# Substitutions in a nanobody designed against an HNH endonuclease domain protein

The target is an HNH endonuclease domain protein.

Target sequence: MVRKTLNTSRWKRLRNYVMARDGYRCQESLRYGQSVPAEMVHHIYPVREYPELEFVAWNLVALSNYQHNKMHNRNTDEITKKGKEWQKRKKREFEKFYSTPPLKN

Starting nanobody, numbered sequentially along the chain: EVQLVESGGGLVQPGGSLRLSCAASGFTLSDNLMSWVRQAPGKGLEWIGRINQKGRTVYNPSLESLVTISRDNSKNTLYLQMNSLRAEDTATYYCARDDLTPPFLLPGPHFDVWGQGTTVTVSS

Predicted starting complex, target first:
């Protein structure tokens, strides 16, 4: 089995889990009292900087495409203030992840 | 064959410093996330920190001021610099490669390759 195929299947399962967890609604829009459908799952801490968090459920949030587009500057690909606010909301989970004893084996 | 071999452990006095090395073979360190982990006698494993492919580090908040992780790509070698050592830092120190295909819903760091460890004893 090709490693890319395994990761695609793993991503699909995790995306479906997160979509269900978030009620299939954009979690950022809900903060403003608007119930709109989620269209994608966003990495709060970006995979480019944190590859170890790619498949970690607390690092994922369901968003509409509209709200997802506001998480990064389109011209620079830098995380926006809005994107950084999500990182702040998950700071406890972030710190807990790195304080959790690893398993050997 | 993929291998990690730690070295540089030994006896050090309180307040001293020590640099551990981890030689990797069978894969390129800079293509991977690499971590240091320690285990004090009779205690559980404690994650120290990691260096990512871009050379950026994340540390266990409780250890951040005491340790520095670095990498020499030309030698395919990972380092752990430890300063101001205390008796509580006595442990076996391991380097490990982060698992890129971890179990679903993983609560913390997961590793697919481990070294055998090098022992550091901090004692008068």
């Amino acid at each position: 089995m090709v490693r890319k195929t395994l990761n695609t299947s793993r991503w699909k399962r995790l995306r479906n889990y997160v979509m269900a967890r978030d009620g299939y609604r954009c979690q950022e829009s809900l903060r403003y009292g608007q119930s709109v459908p989620a269209e994608m799952v966003h990495h709060i801490y970006p995979v480019r900087e944190y590859p170890e968090l790619e498949f970690v459920a607390w690092n994922l949030v369901a968003l509409s495409n509209y709200q997802h587009n506001k998480m990064h500057n389109r011209n620079t690909d830098e995380i926006t203030k809005k994107g950084k606010e999500w990182q702040k909301r998950k700071k406890r989970e972030f710190e807990k992840f790195y304080s959790t004893p690893p398993l050997k084996n | 064959e993929v291998q990690l071999v730690e070295s540089g452990g030994g006896l050090v006095q309180p307040g001293g410093s020590l640099r551990l090395s981890c030689a990797a073979s069978g894969f390129t360190l800079s293509d991977n996330l690499m971590s240091w982990v320690r285990q004090a006698p009779g205690k559980g494993l404690e994650w120290i920190g990691r260096i990512n492919q871009k050379g950026r580090t994340v540390y266990n908040p409780s250890l951040e001021s005491l340790v520095t992780i670095s990498r020499d790509n030309s030698k395919n070698t990972l380092y752990l610099q430890m300063n101001s050592l205390r008796a509580e830092d006595t442990a076996t120190y391991y380097c490990a490669r982060d698992d890129l295909t971890p179990p679903f819903l993983l609560p913390g760091p997961h590793f697919d390759v481990w070294g055998q460890g090098t022992t550091v004893t901090v004692s008068s």

All structures and effects on binding described here come from computation rather than experiment.

## 1. Pro103 to Asp

Binder Pro103, in CDR3, only grazes target Arg10. With Asp, predicted binding is weaker than for the starting design, which remains the template. The mutant cannot be placed reliably on the target; proline's restraint on the loop may matter more than a negative charge near the arginine.

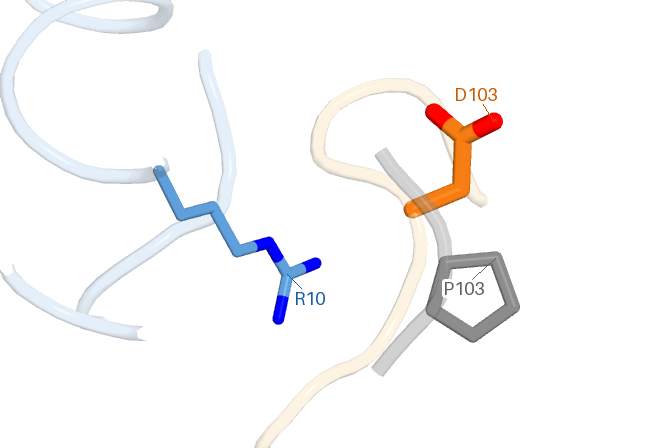
Binder Pro103 (gray) to Asp (orange), with target Arg10 in blue. In every panel, a dashed line is a polar contact in that particular model; the discussion ignores those that don't recur across predictions.

## 2. Leu100 to Asp

Binder Leu100, in CDR3, makes marginal contact with target Arg3 and Phe55. Substituting Asp is predicted to weaken binding. No dependable arrangement of the complex emerges, so contacts cannot explain the loss on this template.

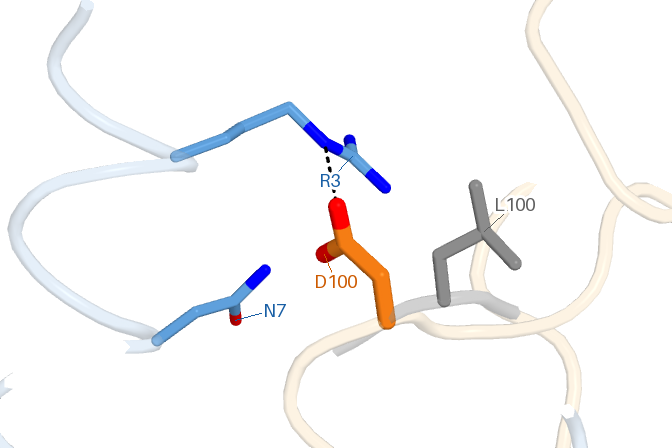
Leu100 to Asp, with target Arg3 and Asn7.

## 3. Thr101 to Tyr

In the binder's CDR3, Thr101 rests against target Arg3. Tyr is predicted to be tolerated, and the template is unchanged. It packs against target Arg3 and Asn7 and hydrogen-bonds to the Arg3 backbone, but these additions bring no evident benefit.

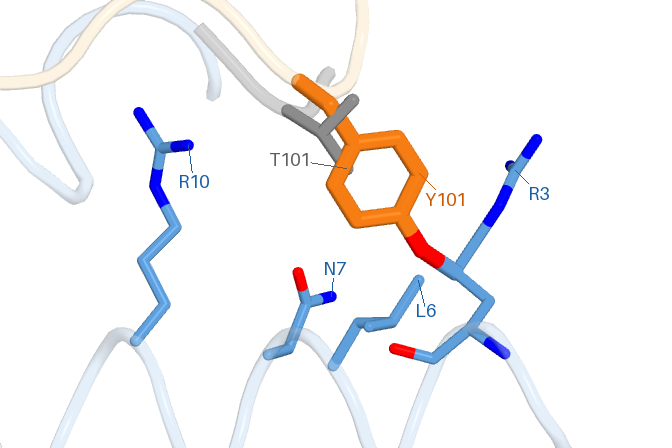
Thr101 to Tyr, with target Arg3, Leu6, Asn7 and Arg10.

## 4. Phe111 to Trp

Binder Phe111, in CDR3, lies against target Pro102. Predicted binding is much weaker with Trp. The mutant's position on the target is uncertain, possibly because the larger indole does not fit where the phenyl ring meets the proline.

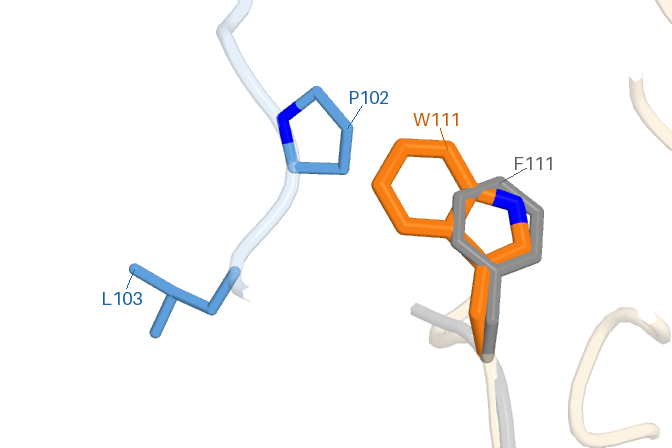
Phe111 to Trp, overlaid on the template's pose, with target Pro102 and Leu103.

## 5. Val58 to Tyr

Binder Val58, in CDR2, contacts target Tyr50 and Tyr98. Substituting Tyr leaves predicted binding about the same, so Val stays. The ring keeps target Tyr98 but exchanges Tyr50 for Phe94, while binder Thr101 gains contact with target Arg10. These gains and losses may cancel.

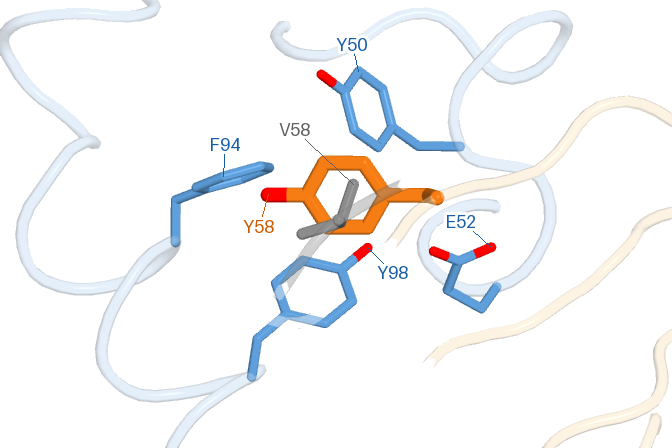
Val58 to Tyr, with target Tyr50, Glu52, Phe94 and Tyr98.

## 6. Pro102 to Glu

The backbone of binder Pro102, in CDR3, hydrogen-bonds to target Arg10. Glu is predicted to be damaging, and the modelled complex is unreliable. Although Glu could in principle pair with arginine, removing the proline ring may loosen the backbone that accepts the bond.

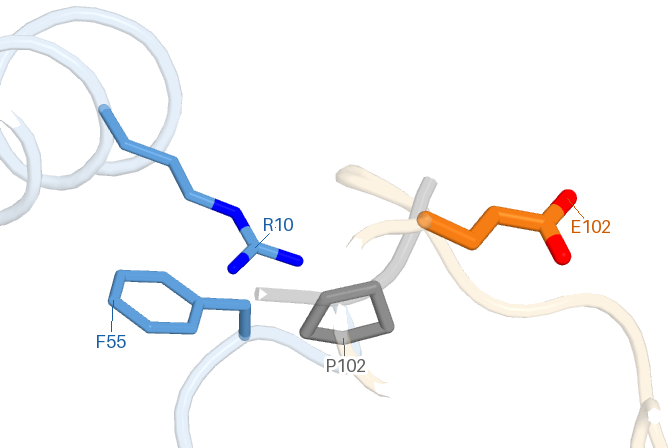
Binder Pro102 to Glu, with target Arg10 and Phe55.

## 7. Leu33 to Tyr

Binder Leu33, in CDR1, sits against target Pro51 and Glu52. Tyr is predicted to weaken binding greatly. No trustworthy binding geometry results; a long, rigid aromatic side chain may be too bulky for this spot.

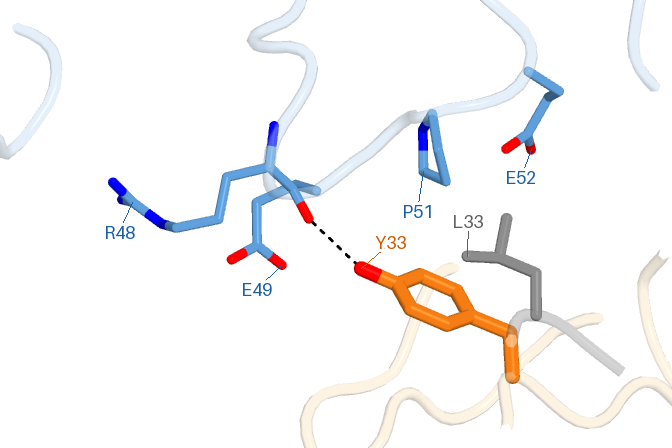
Leu33 to Tyr, with target Arg48, Glu49, Pro51 and Glu52.

## 8. Pro102 to Ala

Ala replaces binder Pro102, whose backbone bonds to target Arg10. Predicted binding is much weaker, and the mutant has no well-defined placement. Because Ala is small and uncharged, the result points to loss of proline's ring as the likely cause.

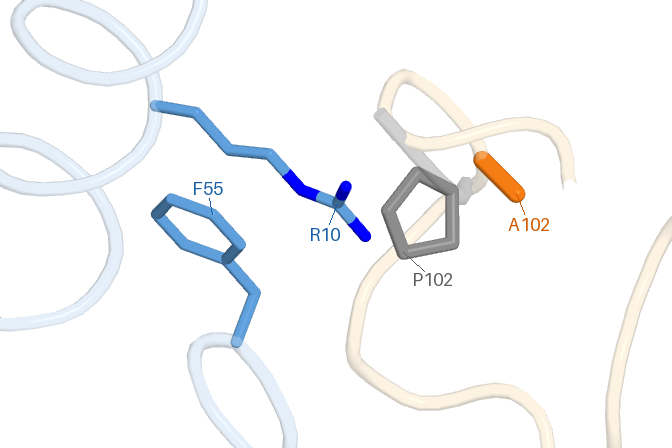
Binder Pro102 to Ala, with target Arg10 and Phe55.

## 9. Leu106 to Thr

Binder Leu106, in CDR3, brushes target Val56 and Phe97. Thr is predicted to be advantageous, and this mutant becomes the template. Thr itself only skims target Phe97, but binder Leu100 now packs against target Glu52, and binder Thr101 against target Arg10. The benefit is probably indirect, with the smaller, more polar residue letting the loop settle differently.

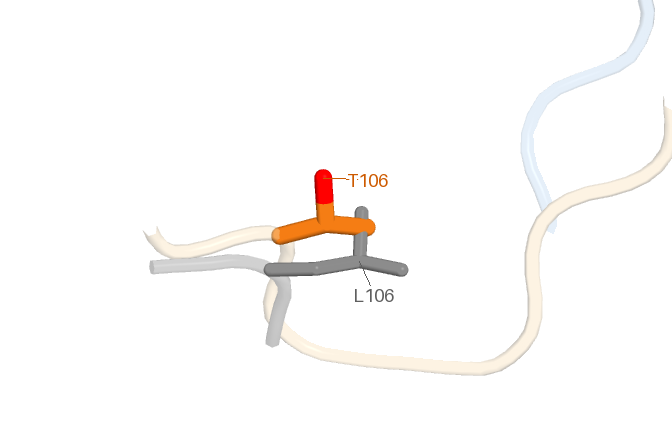
Leu106 to Thr, with no target residue near enough to be drawn.

## 10. Phe104 to Ile

In the new template, binder Phe104 of CDR3 lies along a target helix at Arg13, Leu14 and Tyr17. Predicted binding changes little with Ile, which is not adopted. Ile contacts target Arg10 instead, and binder Tyr94 gains packing with target Lys104. Binder Leu100, Thr101 and Leu105 lose their packing with target Glu52, Arg10 and Tyr17, respectively. The loop may have alternative seatings of similar merit.

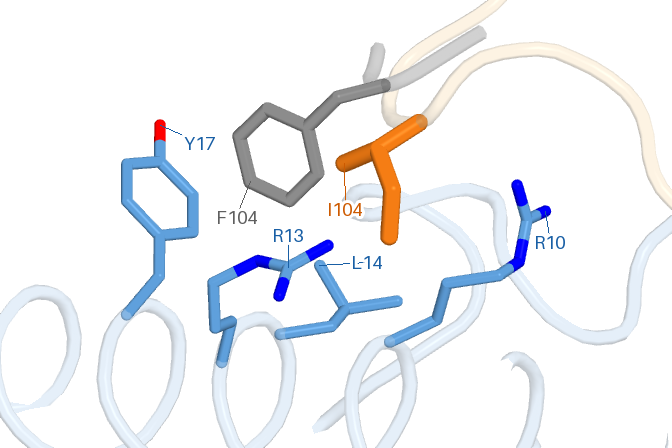
Phe104 to Ile, with target Arg10, Arg13, Leu14 and Tyr17.

## 11. Asn52 to Phe

Binder Asn52, in CDR2, hydrogen-bonds to the backbone of target Glu49. Phe is predicted to be severely damaging. The complex cannot be modelled with confidence, plausibly because Phe adds bulk close to the target's main chain and has no side-chain group to form that bond.

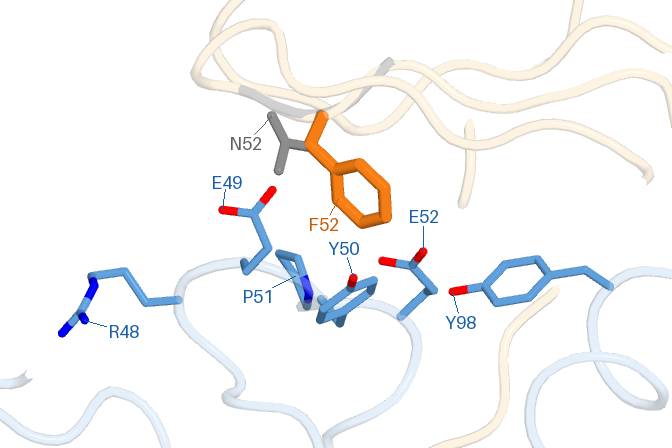
Asn52 to Phe, overlaid on the template's pose, with target Arg48 through Glu52 and Tyr98.

## 12. Val58 to Leu

Leu replaces binder Val58, which touches target Tyr50 and Tyr98. Predicted binding is much stronger, and the mutant becomes the template, retaining Thr106. Leu contacts the same tyrosines; elsewhere, binder Tyr94 gains packing with target Lys104 and binder Arg56 loses packing with target Glu49. The contacts alone do not explain so large a gain. Leu may fill the space beside the rings better than Val, without leaving target Tyr50 as the larger Tyr does.

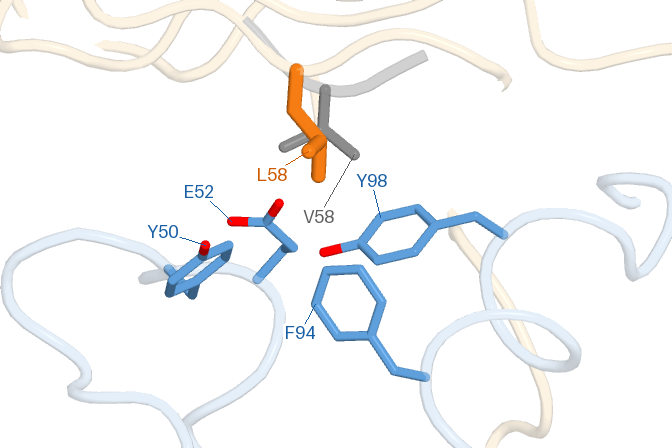
Val58 to Leu, with target Tyr50, Glu52, Phe94 and Tyr98.

## 13. Leu100 to Val

Binder Leu100 now rests on target Pro51 and Glu52. Val is predicted to be tolerated but is not carried forward. It only just reaches target Arg3 and Phe55. Binder Thr101 loses a backbone hydrogen bond to target Arg10, while binder Arg56 regains packing with target Glu49. The leucine's own contacts seem to contribute little.

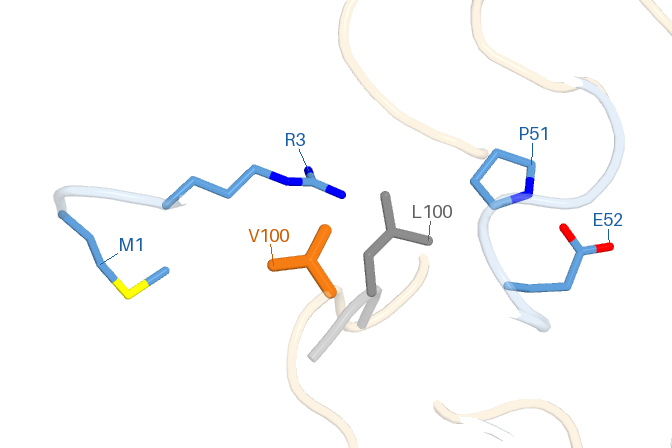
Leu100 to Val, with target Met1, Arg3, Pro51 and Glu52.

## 14. Leu100 to Asp

Asp again replaces binder Leu100, this time in a template where the leucine contacts target Pro51 and Glu52. Predicted binding is essentially unchanged, and Leu stays. Asp packs against target Arg3 and forms a salt bridge with it, perhaps offsetting the lost packing. The contrast with mutant 2 suggests that a substitution's effect depends on the rest of the binder.

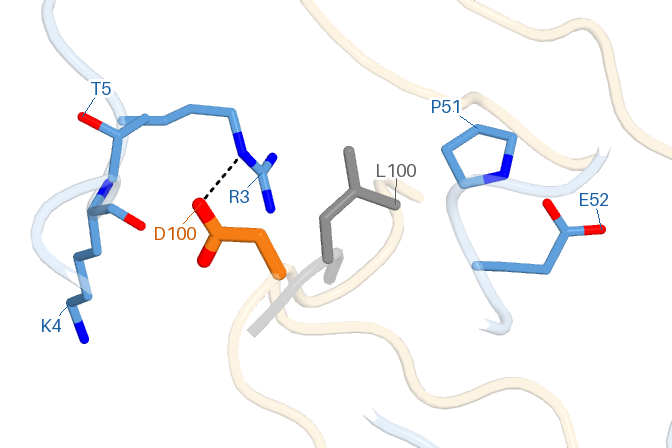
Leu100 to Asp, with target Arg3, Lys4, Thr5, Pro51 and Glu52.

## 15. Lys54 to Glu

Binder Lys54, in CDR2, lies against target Arg48, bringing positive charges together. Reversing the charge with Glu is predicted to be neutral, so the template keeps Lys. Glu preserves the packing and forms a salt bridge with the arginine. Water may screen this pair enough to make its charges unimportant.

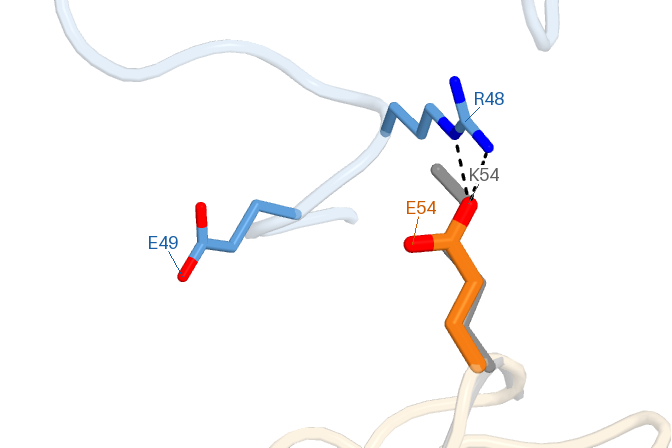
Lys54 to Glu, with target Arg48 and Glu49.

## 16. Pro107 to Ile

Binder Pro107, in CDR3, contacts target Thr100. With Ile, predicted binding is comparable to that of the template, which is retained. Ile keeps this contact, although binder Lys54 no longer packs against target Arg48. A nonpolar side chain may suffice here without proline's rigidity.

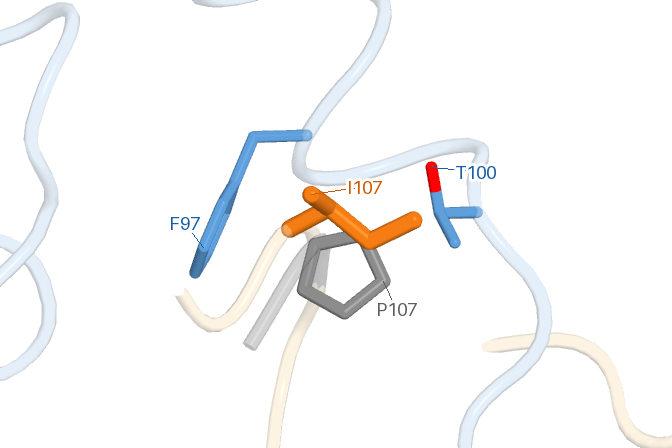
Pro107 to Ile, with target Phe97 and Thr100.

## 17. Pro102 to Asn

Binder Pro102 still hydrogen-bonds through its backbone to target Arg10. Asn is predicted to weaken binding sharply. The bond survives, but binder Lys54 and Leu105 lose packing with target Arg48 and Tyr17, respectively, while binder Arg56 regains it with target Glu49. Together with the Glu and Ala mutants, this suggests that proline shapes the loop in a way that matters beyond the bond itself.

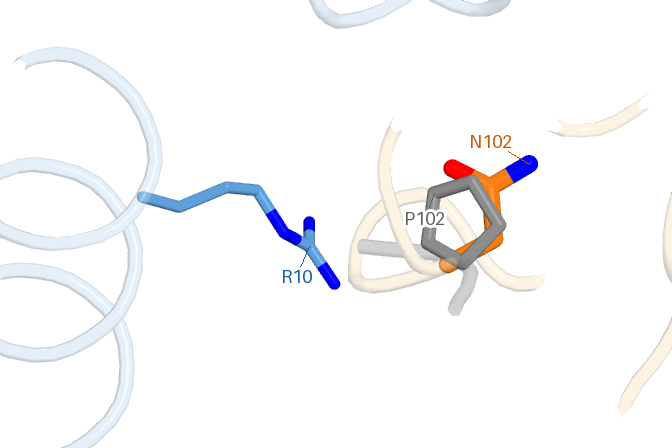
Binder Pro102 to Asn, with target Arg10.

## 18. Gly108 to Asn

Binder Gly108, in CDR3, has only slight contact with target Phe97 and Thr100. Predicted binding is far weaker with Asn. The new residue packs against target Thr100 and hydrogen-bonds to the backbone of target Pro101, but binder Pro107 loses its packing with that threonine. Glycine's small size or backbone freedom may be worth more than the added contacts.

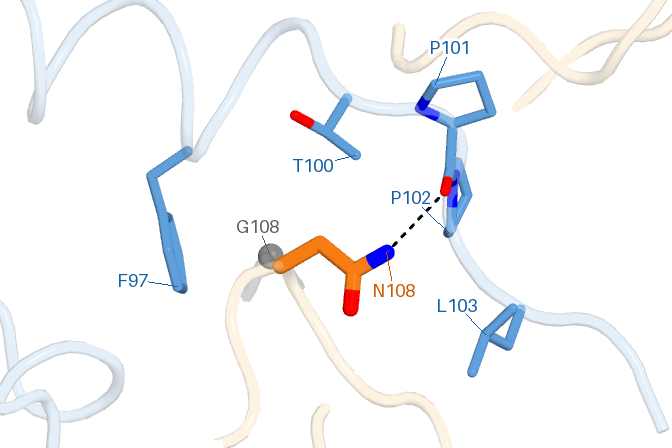
Gly108 to Asn, with target Phe97 and Thr100 through Leu103.

## What the predictions favor

The best design is mutant 12, which combines Leu106 to Thr with Val58 to Leu. Its predicted binding is much stronger than that of the starting nanobody, and its interface is modelled with moderate confidence.

Final sequence: EVQLVESGGGLVQPGGSLRLSCAASGFTLSDNLMSWVRQAPGKGLEWIGRINQKGRTLYNPSLESLVTISRDNSKNTLYLQMNSLRAEDTATYYCARDDLTPPFLTPGPHFDVWGQGTTVTVSS

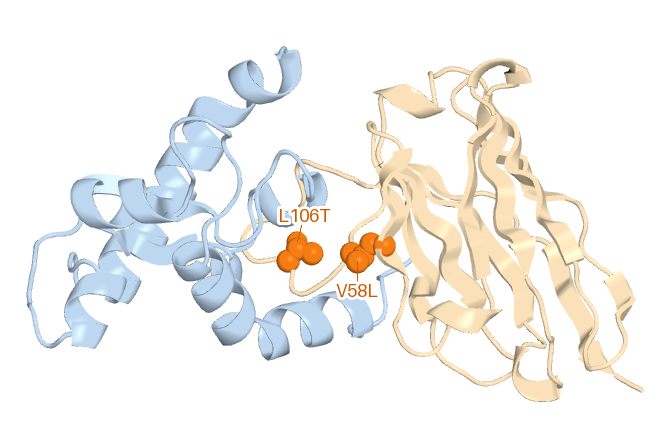
The final complex, with the target pale blue, the binder pale orange and the substituted Leu58 and Thr106 side chains as orange spheres.

Around target Glu49 through Glu52 and Tyr98, the predictions favor medium-sized side chains and specific polar contacts. Binder Leu58 meets the target tyrosines, Leu33 covers target Pro51 and Glu52, and Asn52 bonds to the target backbone. Binder Arg50 and Arg56 add salt bridges to target Glu52 and Glu49, respectively, though neither is varied here.

Target Pro102 and Lys104 are met by hydrophobic binder residues: Phe111, which is preferred over Trp, and the untested framework residues Val37, Leu45, Tyr94 and Trp114. Within CDR3, the predictions favor residues that probably set the loop's shape: Pro102 and Pro103 near target Arg10, Thr at 106 and Gly at 108.

Binder positions 54, 101, 104 and 107 accept the alternatives tried, as does 100 in the final template. The predictions disfavor aromatic bulk at binder positions 33 and 52, a larger ring at 111, and replacement of binder Pro102, Pro103 or Gly108. An added salt bridge or hydrogen bond is not in itself enough to strengthen predicted binding.